# Antibody variants against an Enterococcus DUF3343 domain-containing protein

The site on this Enterococcus DUF3343 domain-containing protein posed a mixed chemical problem. Its mostly helical surface placed alanines, isoleucines and a leucine among charged and polar side chains, so an antibody Fv had to cover nonpolar ground without burying charges that lacked a partner.

Target sequence: MQTYGVALFYSTREAMKAEEIAKEAQLAVRIIPTPEKIHASCGFSLKYPLKEEEALMSLLTAAEIASEGFYHAAQEGLKTNYILVQKG

Starting Fv: VH: QVQLVQSGAEVKKPGASVKVSCKASGYTFTDYLIHWVRQAPGQGLEWVGWIIVEFDVTFYAQKFRGRVTMTRDTSISTAYMELSRLRSDDTAVYYCARGPHEGRGGRNTLDPWGRGTLVTVSS VL: QAVLTQPPSVSGAPGQRVTISCTGSSSNIGARHRVHWYQQLPGTAPKLLIYENNKRPSGVPDRFSGSKSGTSASLAITGLQAEDEADYYCQSFDSSGYELVFGGGTQLTVL

Folding the sequences together gives this model.
Amino acid sequence: MQTYGVALFYSTREAMKAEEIAKEAQLAVRIIPTPEKIHASCGFSLKYPLKEEEALMSLLTAAEIASEGFYHAAQEGLKTNYILVQKG
Amino acid sequence: QVQLVQSGAEVKKPGASVKVSCKASGYTFTDYLIHWVRQAPGQGLEWVGWIIVEFDVTFYAQKFRGRVTMTRDTSISTAYMELSRLRSDDTAVYYCARGPHEGRGGRNTLDPWGRGTLVTVSS
Amino acid sequence: QAVLTQPPSVSGAPGQRVTISCTGSSSNIGARHRVHWYQQLPGTAPKLLIYENNKRPSGVPDRFSGSKSGTSASLAITGLQAEDEADYYCQSFDSSGYELVFGGGTQLTVL
């Protein structure tokens, strides 16, 4: 079973800026298409390692990049379940 | 009492580097950000960047990107700002200031401030 | 040029009211970003005076107040006292560069 975080944004511009800043800070994030099971304003999200979640949240807060929410993903085989862990 | 104590004044030549320190006391150092702000003589305030102390995560104003490095040593509750390839228009008082790390209200506020470190760059 | 525009100077007599404007744009004050104010007494570091548009930290007298509307903010000082003579800076966040931005500062003179 694989677990990871998914951060949502209100716009593609914010998602791309969030990736840029987080990569500059050496966080192992990447842009992904927003999972279809997640209702979101923007078609792009950040995938991140759960161990970096607090660092990513702190970075986004300091950069005043509004997140729409944070989900934990649990992937088992071909199924992925998403649990909302923090609203934006 | 919350305090930020900065290193003493520096005189540098153009092309050199300077490293200013900012020692925190009276609070949990890793729970907050440290911002750096400078003020040239007779001029206004100019934001240089921040460091998220807990995670060693930095972000710099575009003007300073490539010349500034912000670091910290959590064992002695001290933040540092290093500015390289100095030129005369880098002459300024450099302040550190504490910013909230998490939570509502006060986001990107600067409280308290250190007393400042004068860096003079003269040819 | 400062991102936020403040008048370079204002003046008032003891006991009077003055206001200091801070004009920004849609990428800072006009967005969801809050305005903070700092007082810098001569020869000292800035001190937080007003945060989140209109809130006072402990120890700041209630004769200092702030407001925000549209793309602008205002600091009001009533009952002016000689010790209010200082420089005042507004500060916000700008989403175009994801940076903290300051006003150019306003020198308040108490006559």

HC and LC mark the binder's heavy and light chains, and numbering runs sequentially along each chain. All structures and binding outcomes were computed, and none was measured. Each candidate was built on the best design so far, called the parent, and compared with it.

## HC E102->L

Grafting HC E102->L onto the starting Fv greatly improved its predicted grip. In CDR-H3, glutamate had only grazed target S58, whereas leucine packed against it, probably at a lower cost of shedding water. HC L33, W50 and I52 gained contacts with target A62, although HC H101 lost its hydrogen bond to target S58 and some packing on target E64 disappeared. This candidate became the parent.

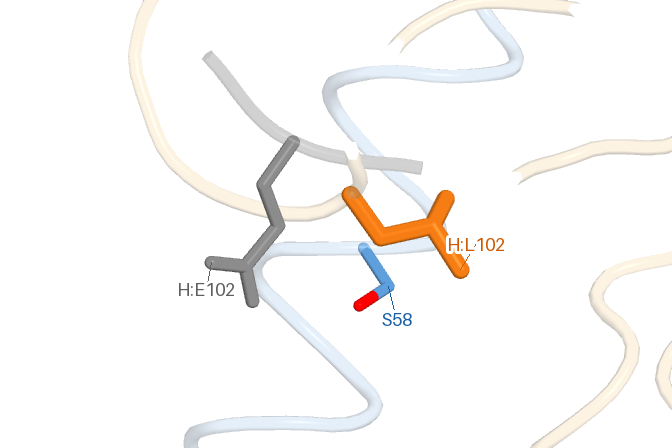
HC E102->L beside target S58, with the old side chain gray, the new one orange and the target's residues blue. Each close-up shows one of several predicted models, with close polar atoms joined by dashes; some don't hold up in repeat predictions, and the text doesn't count them.

## LC R32->L

The LC R32->L candidate showed essentially no change in predicted affinity. Neither side chain made a lasting target contact from this CDR-L1 position, which probably explained why losing the charge mattered little. The parent was kept.

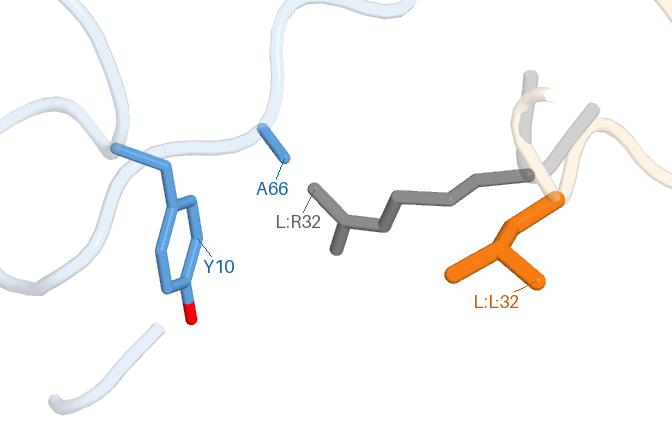
LC R32->L with target Y10 and A66.

## LC Y98->E

Per the model, LC Y98->E probably impaired recognition severely. The CDR-L3 tyrosine had rested against target K17, A63 and I65, and the candidate could not be placed reliably. Glutamate might have seemed a partner for the lysine, but the patch apparently needed a broad ring. The mutation was dropped.

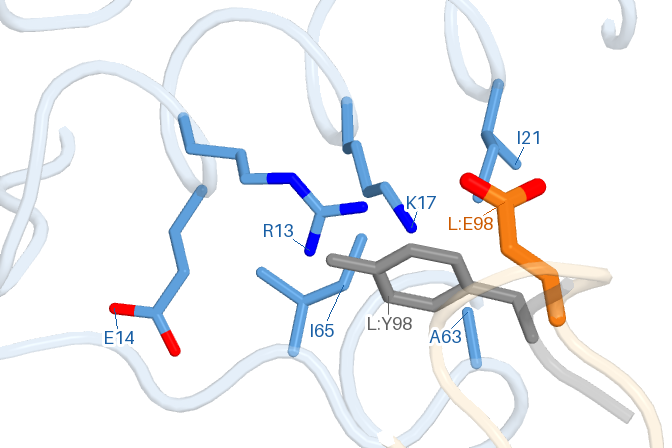
LC Y98->E with target R13, E14, K17, I21, A63 and I65.

## HC R104->G and LC Y98->V

Together, HC R104->G and LC Y98->V in the binding loops strongly disfavored predicted binding. The CDR-H3 arginine had lain against target Q86, and the tyrosine against target K17, A63 and I65. Both replacements were smaller, but no dependable complex emerged and neither could be blamed alone. The parent stood.

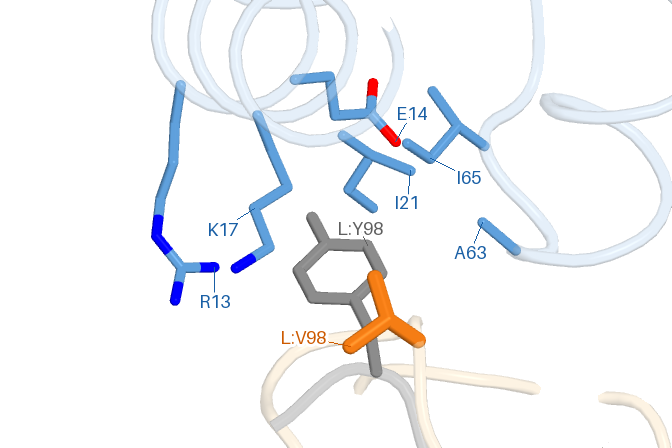
LC Y98->V, overlaid on the parent's pose, near target K17, I21, A63 and I65.

## HC R104->G and LC F93->L

Between the parent and the candidate with HC R104->G and LC F93->L, the better predicted binder was the parent, by far. The pair removed the arginine touching target Q86 and the CDR-L3 ring covering target A63 and E64. Either loss could have mattered, and the new binding geometry was uncertain. Neither mutation was kept.

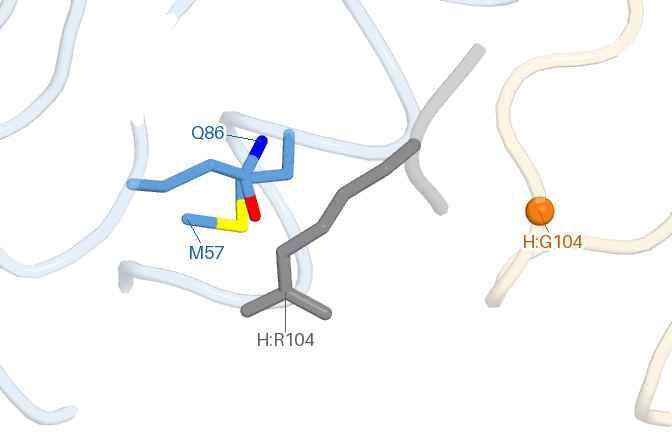
HC R104->G, overlaid on the parent's pose, with target M57 and Q86.

## HC L33->D and HC V57->K

Adding HC L33->D and HC V57->K to the parent greatly loosened its modelled grip. The CDR-H1 leucine had contacted target A62, and the CDR-H2 valine target A25. Alanine side chains offer a charge no partner, a plausible reason why no convincing complex formed, though the two effects were not separated. Both were discarded.

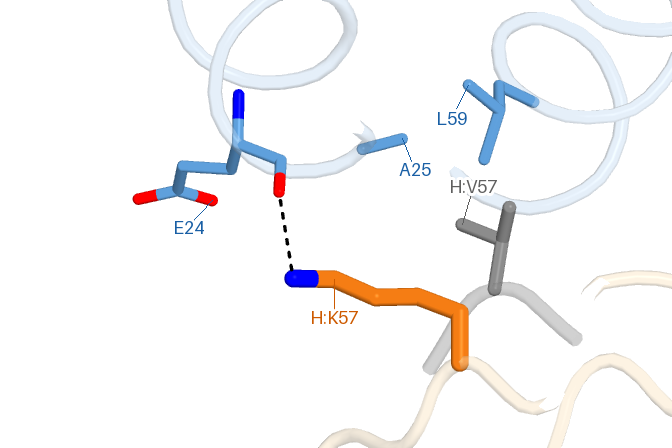
HC V57->K with target E24, A25 and L59.

## HC E54->Y and LC F93->Y

The candidate with HC E54->Y and LC F93->Y showed a large loss in predicted affinity. The first mutation removed a CDR-H2 negative charge close to target E54, and the second added a hydroxyl to the ring on target A63 and E64. Burying that hydroxyl might have outweighed any relief of repulsion, but without a trustworthy structure the cause remained open. The parent stayed.

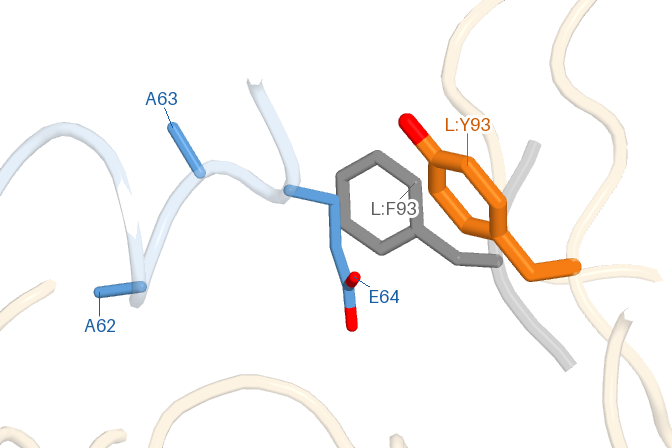
LC F93->Y with target A62, A63 and E64.

## HC F55->V

According to the model, HC F55->V probably caused a steep decline in recognition. The CDR-H2 phenylalanine had spanned target E54, A55 and S58, while valine reached only A55. HC W50 also lost its hydrogen bond to the target A62 backbone. Valine seemed too short to cover this stretch of helix and was rejected.

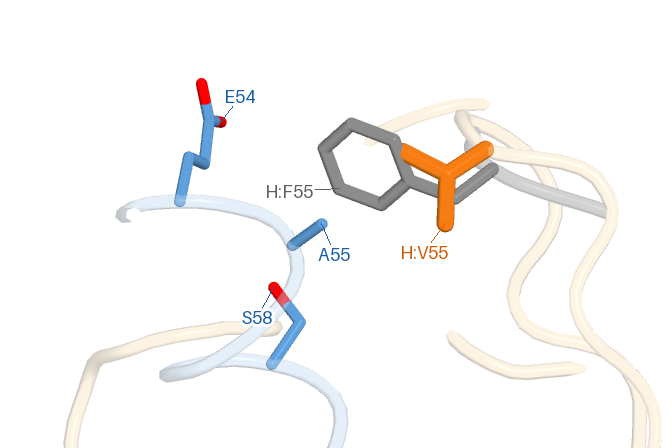
HC F55->V with target E54, A55 and S58.

## HC V57->I

Within CDR-H2, HC V57->I strongly favored predicted binding. Both residues packed against target A25, so the contacts did not explain the size of the gain. Isoleucine's extra carbon may have filled the space more snugly. This candidate became the parent.

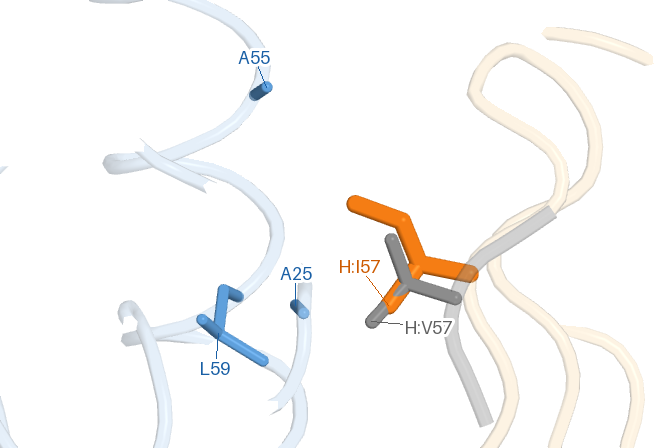
HC V57->I with target A25, A55 and L59.

## HC F55->V and HC G103->T

Of the parent and the candidate with HC F55->V and HC G103->T, the parent was expected to bind better. Valine again touched only target A55. In CDR-H3, glycine had skimmed target M57, S58, T61 and Q86, and threonine brushed only M57. New contacts, including a hydrogen bond from the HC L102 backbone to target T61, apparently could not compensate. The pair was dropped.

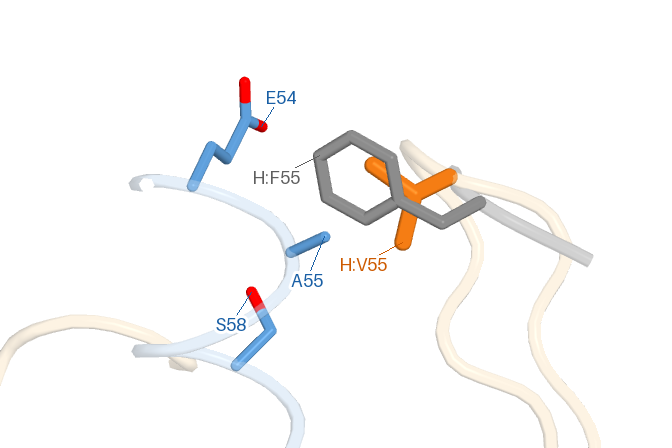
HC F55->V in the paired candidate, with target E54, A55 and S58.

## HC F55->S

Placing HC F55->S on the parent loosened its predicted grip. Serine scarcely reached target A55 and gave up the ring's packing on target E54 and S58. Small residues, polar and nonpolar, had now both fared worse, suggesting that coverage mattered here. Phenylalanine was retained.

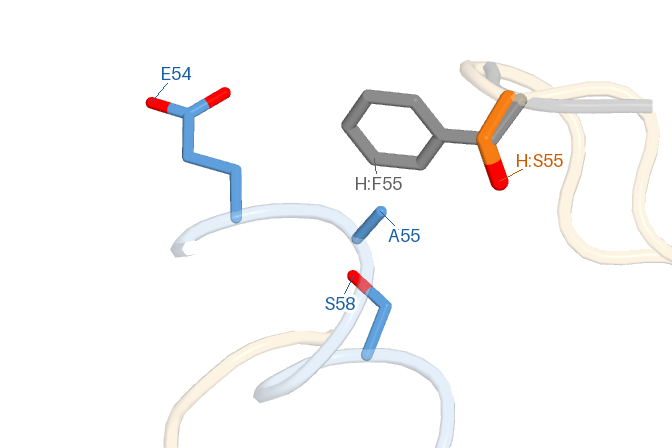
HC F55->S with target E54, A55 and S58.

## HC G103->R and LC H33->K

The candidate with HC G103->R and LC H33->K showed a gain in computed affinity. Arginine replaced glycine's glancing contacts with a salt bridge to target E54. In CDR-L1, histidine's hydrogen bond to target E64 gave way to one from lysine to that residue's backbone, while HC W50 lost contact with target L59. Positive charge plausibly suited these acidic spots, though neither mutation was tested alone. Both entered the parent.

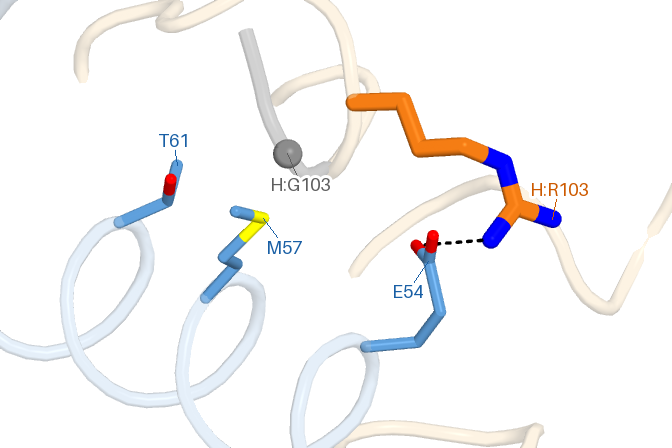
HC G103->R with target E54, M57 and T61.

## LC F93->L and LC Y98->V

Per the model, LC F93->L with LC Y98->V probably impaired recognition. Leucine kept contact with target E64 but lost A63. Valine merely brushed target K17 and I21, where tyrosine had packed against K17 and I65. Added packing by HC W50 and L102 apparently did not replace the two rings, and the parent stood.

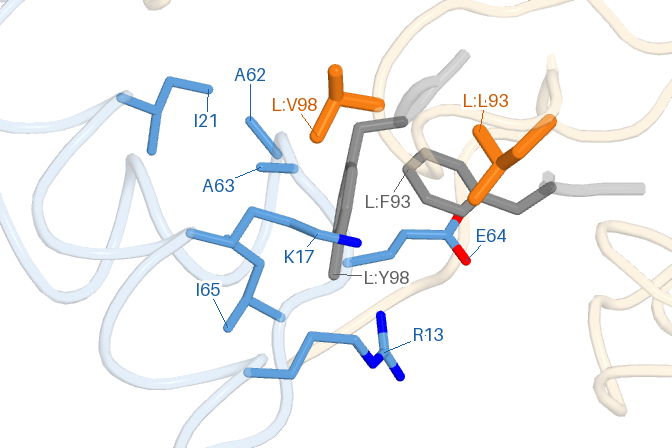
LC F93->L and LC Y98->V near target K17, I21, A63, E64 and I65.

## LC F93->W

Within CDR-L3, LC F93->W had a roughly neutral influence on predicted binding. Tryptophan preserved the packing on target A63 and E64 and hydrogen-bonded to the A63 backbone, while HC W50 gained contacts with target L59, A62 and A63. The larger ring seemed to fit, but the added contacts brought no clear benefit. The parent was kept.

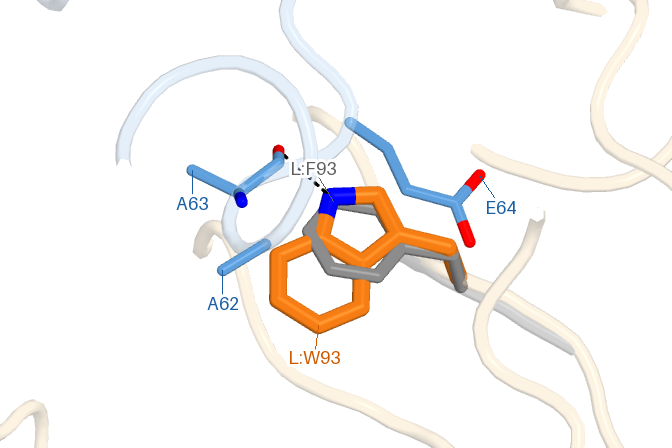
LC F93->W with target A62, A63 and E64.

## LC Y98->F

Of the parent and the LC Y98->F candidate, neither was clearly the better predicted binder. Phenylalanine held on to target K17 and I65 and also reached E20, I21 and A63. Elsewhere, HC F59 and L102 gained contacts, while HC I57 lost target A25. The ring therefore seemed more important than its hydroxyl. Tyrosine stayed.

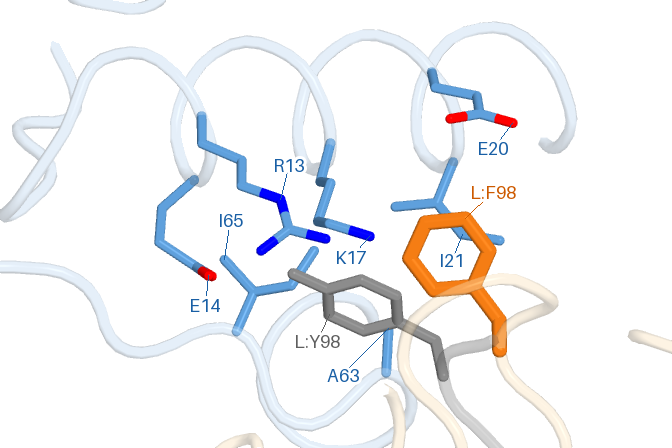
LC Y98->F near target K17, E20, I21, A63 and I65.

## HC N108->F

Grafting HC N108->F onto the parent weakened its modelled grip. The CDR-H3 asparagine had hydrogen-bonded to the target A62 backbone and, through both side chain and backbone, to target E64. Phenylalanine packed against target T61 and E64 without those bonds, a loss that probably outweighed the contacts gained by HC W50. The mutation was dropped.

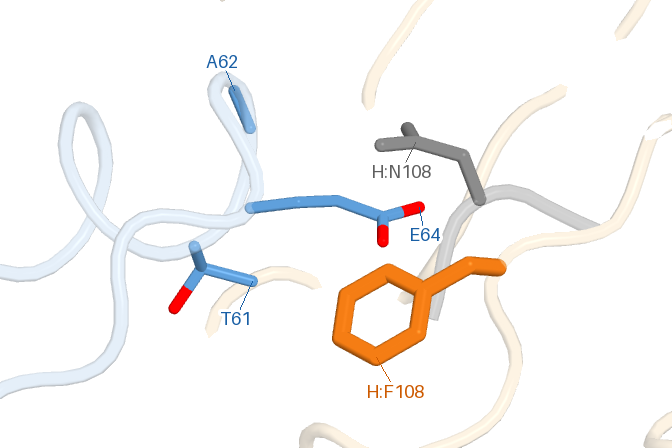
HC N108->F with target T61, A62 and E64.

## The resulting design and the target's preferences

The best design carried HC E102->L, HC V57->I, HC G103->R and LC H33->K. It had a confidently modelled interface and was predicted to bind far better than the starting Fv.

Final Fv: VH: QVQLVQSGAEVKKPGASVKVSCKASGYTFTDYLIHWVRQAPGQGLEWVGWIIVEFDITFYAQKFRGRVTMTRDTSISTAYMELSRLRSDDTAVYYCARGPHLRRGGRNTLDPWGRGTLVTVSS VL: QAVLTQPPSVSGAPGQRVTISCTGSSSNIGARKRVHWYQQLPGTAPKLLIYENNKRPSGVPDRFSGSKSGTSASLAITGLQAEDEADYYCQSFDSSGYELVFGGGTQLTVL

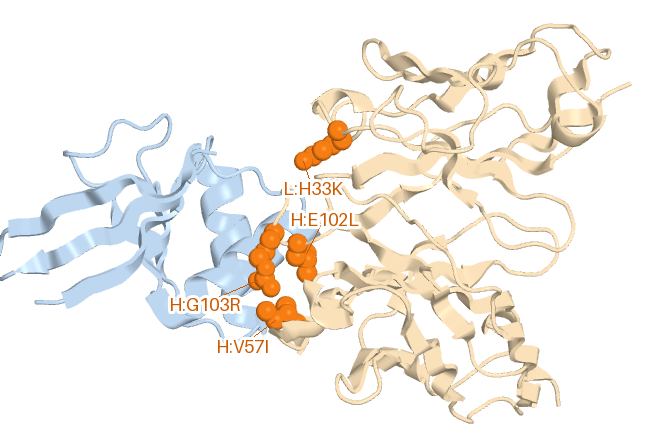
The whole final complex, with the target pale blue, the binder pale orange and side chains that differ from the start as orange spheres.

The predictions favored a nonpolar heavy-chain core: phenylalanine at HC 55 across target E54, A55 and S58, leucine at HC 102 against target S58 and T61, and isoleucine at HC 57 against target A25. HC L33, W50 and I52 surrounded target A62. On the light chain, they favored aromatic rings, with phenylalanine or tryptophan at LC 93 over target A63 and E64, and tyrosine or phenylalanine at LC 98 over target K17 and I65.

Around that core, they favored hydrogen-bonding asparagine at HC 108 and, as a pair, HC R103 and LC K33 facing target E54 and E64. They disfavored small residues at HC 55, glutamate at LC 98 and phenylalanine at HC 108. On the weaker evidence of paired mutations, they also argued against charges at HC 33 and 57, leucine or tyrosine at LC 93, and valine at LC 98.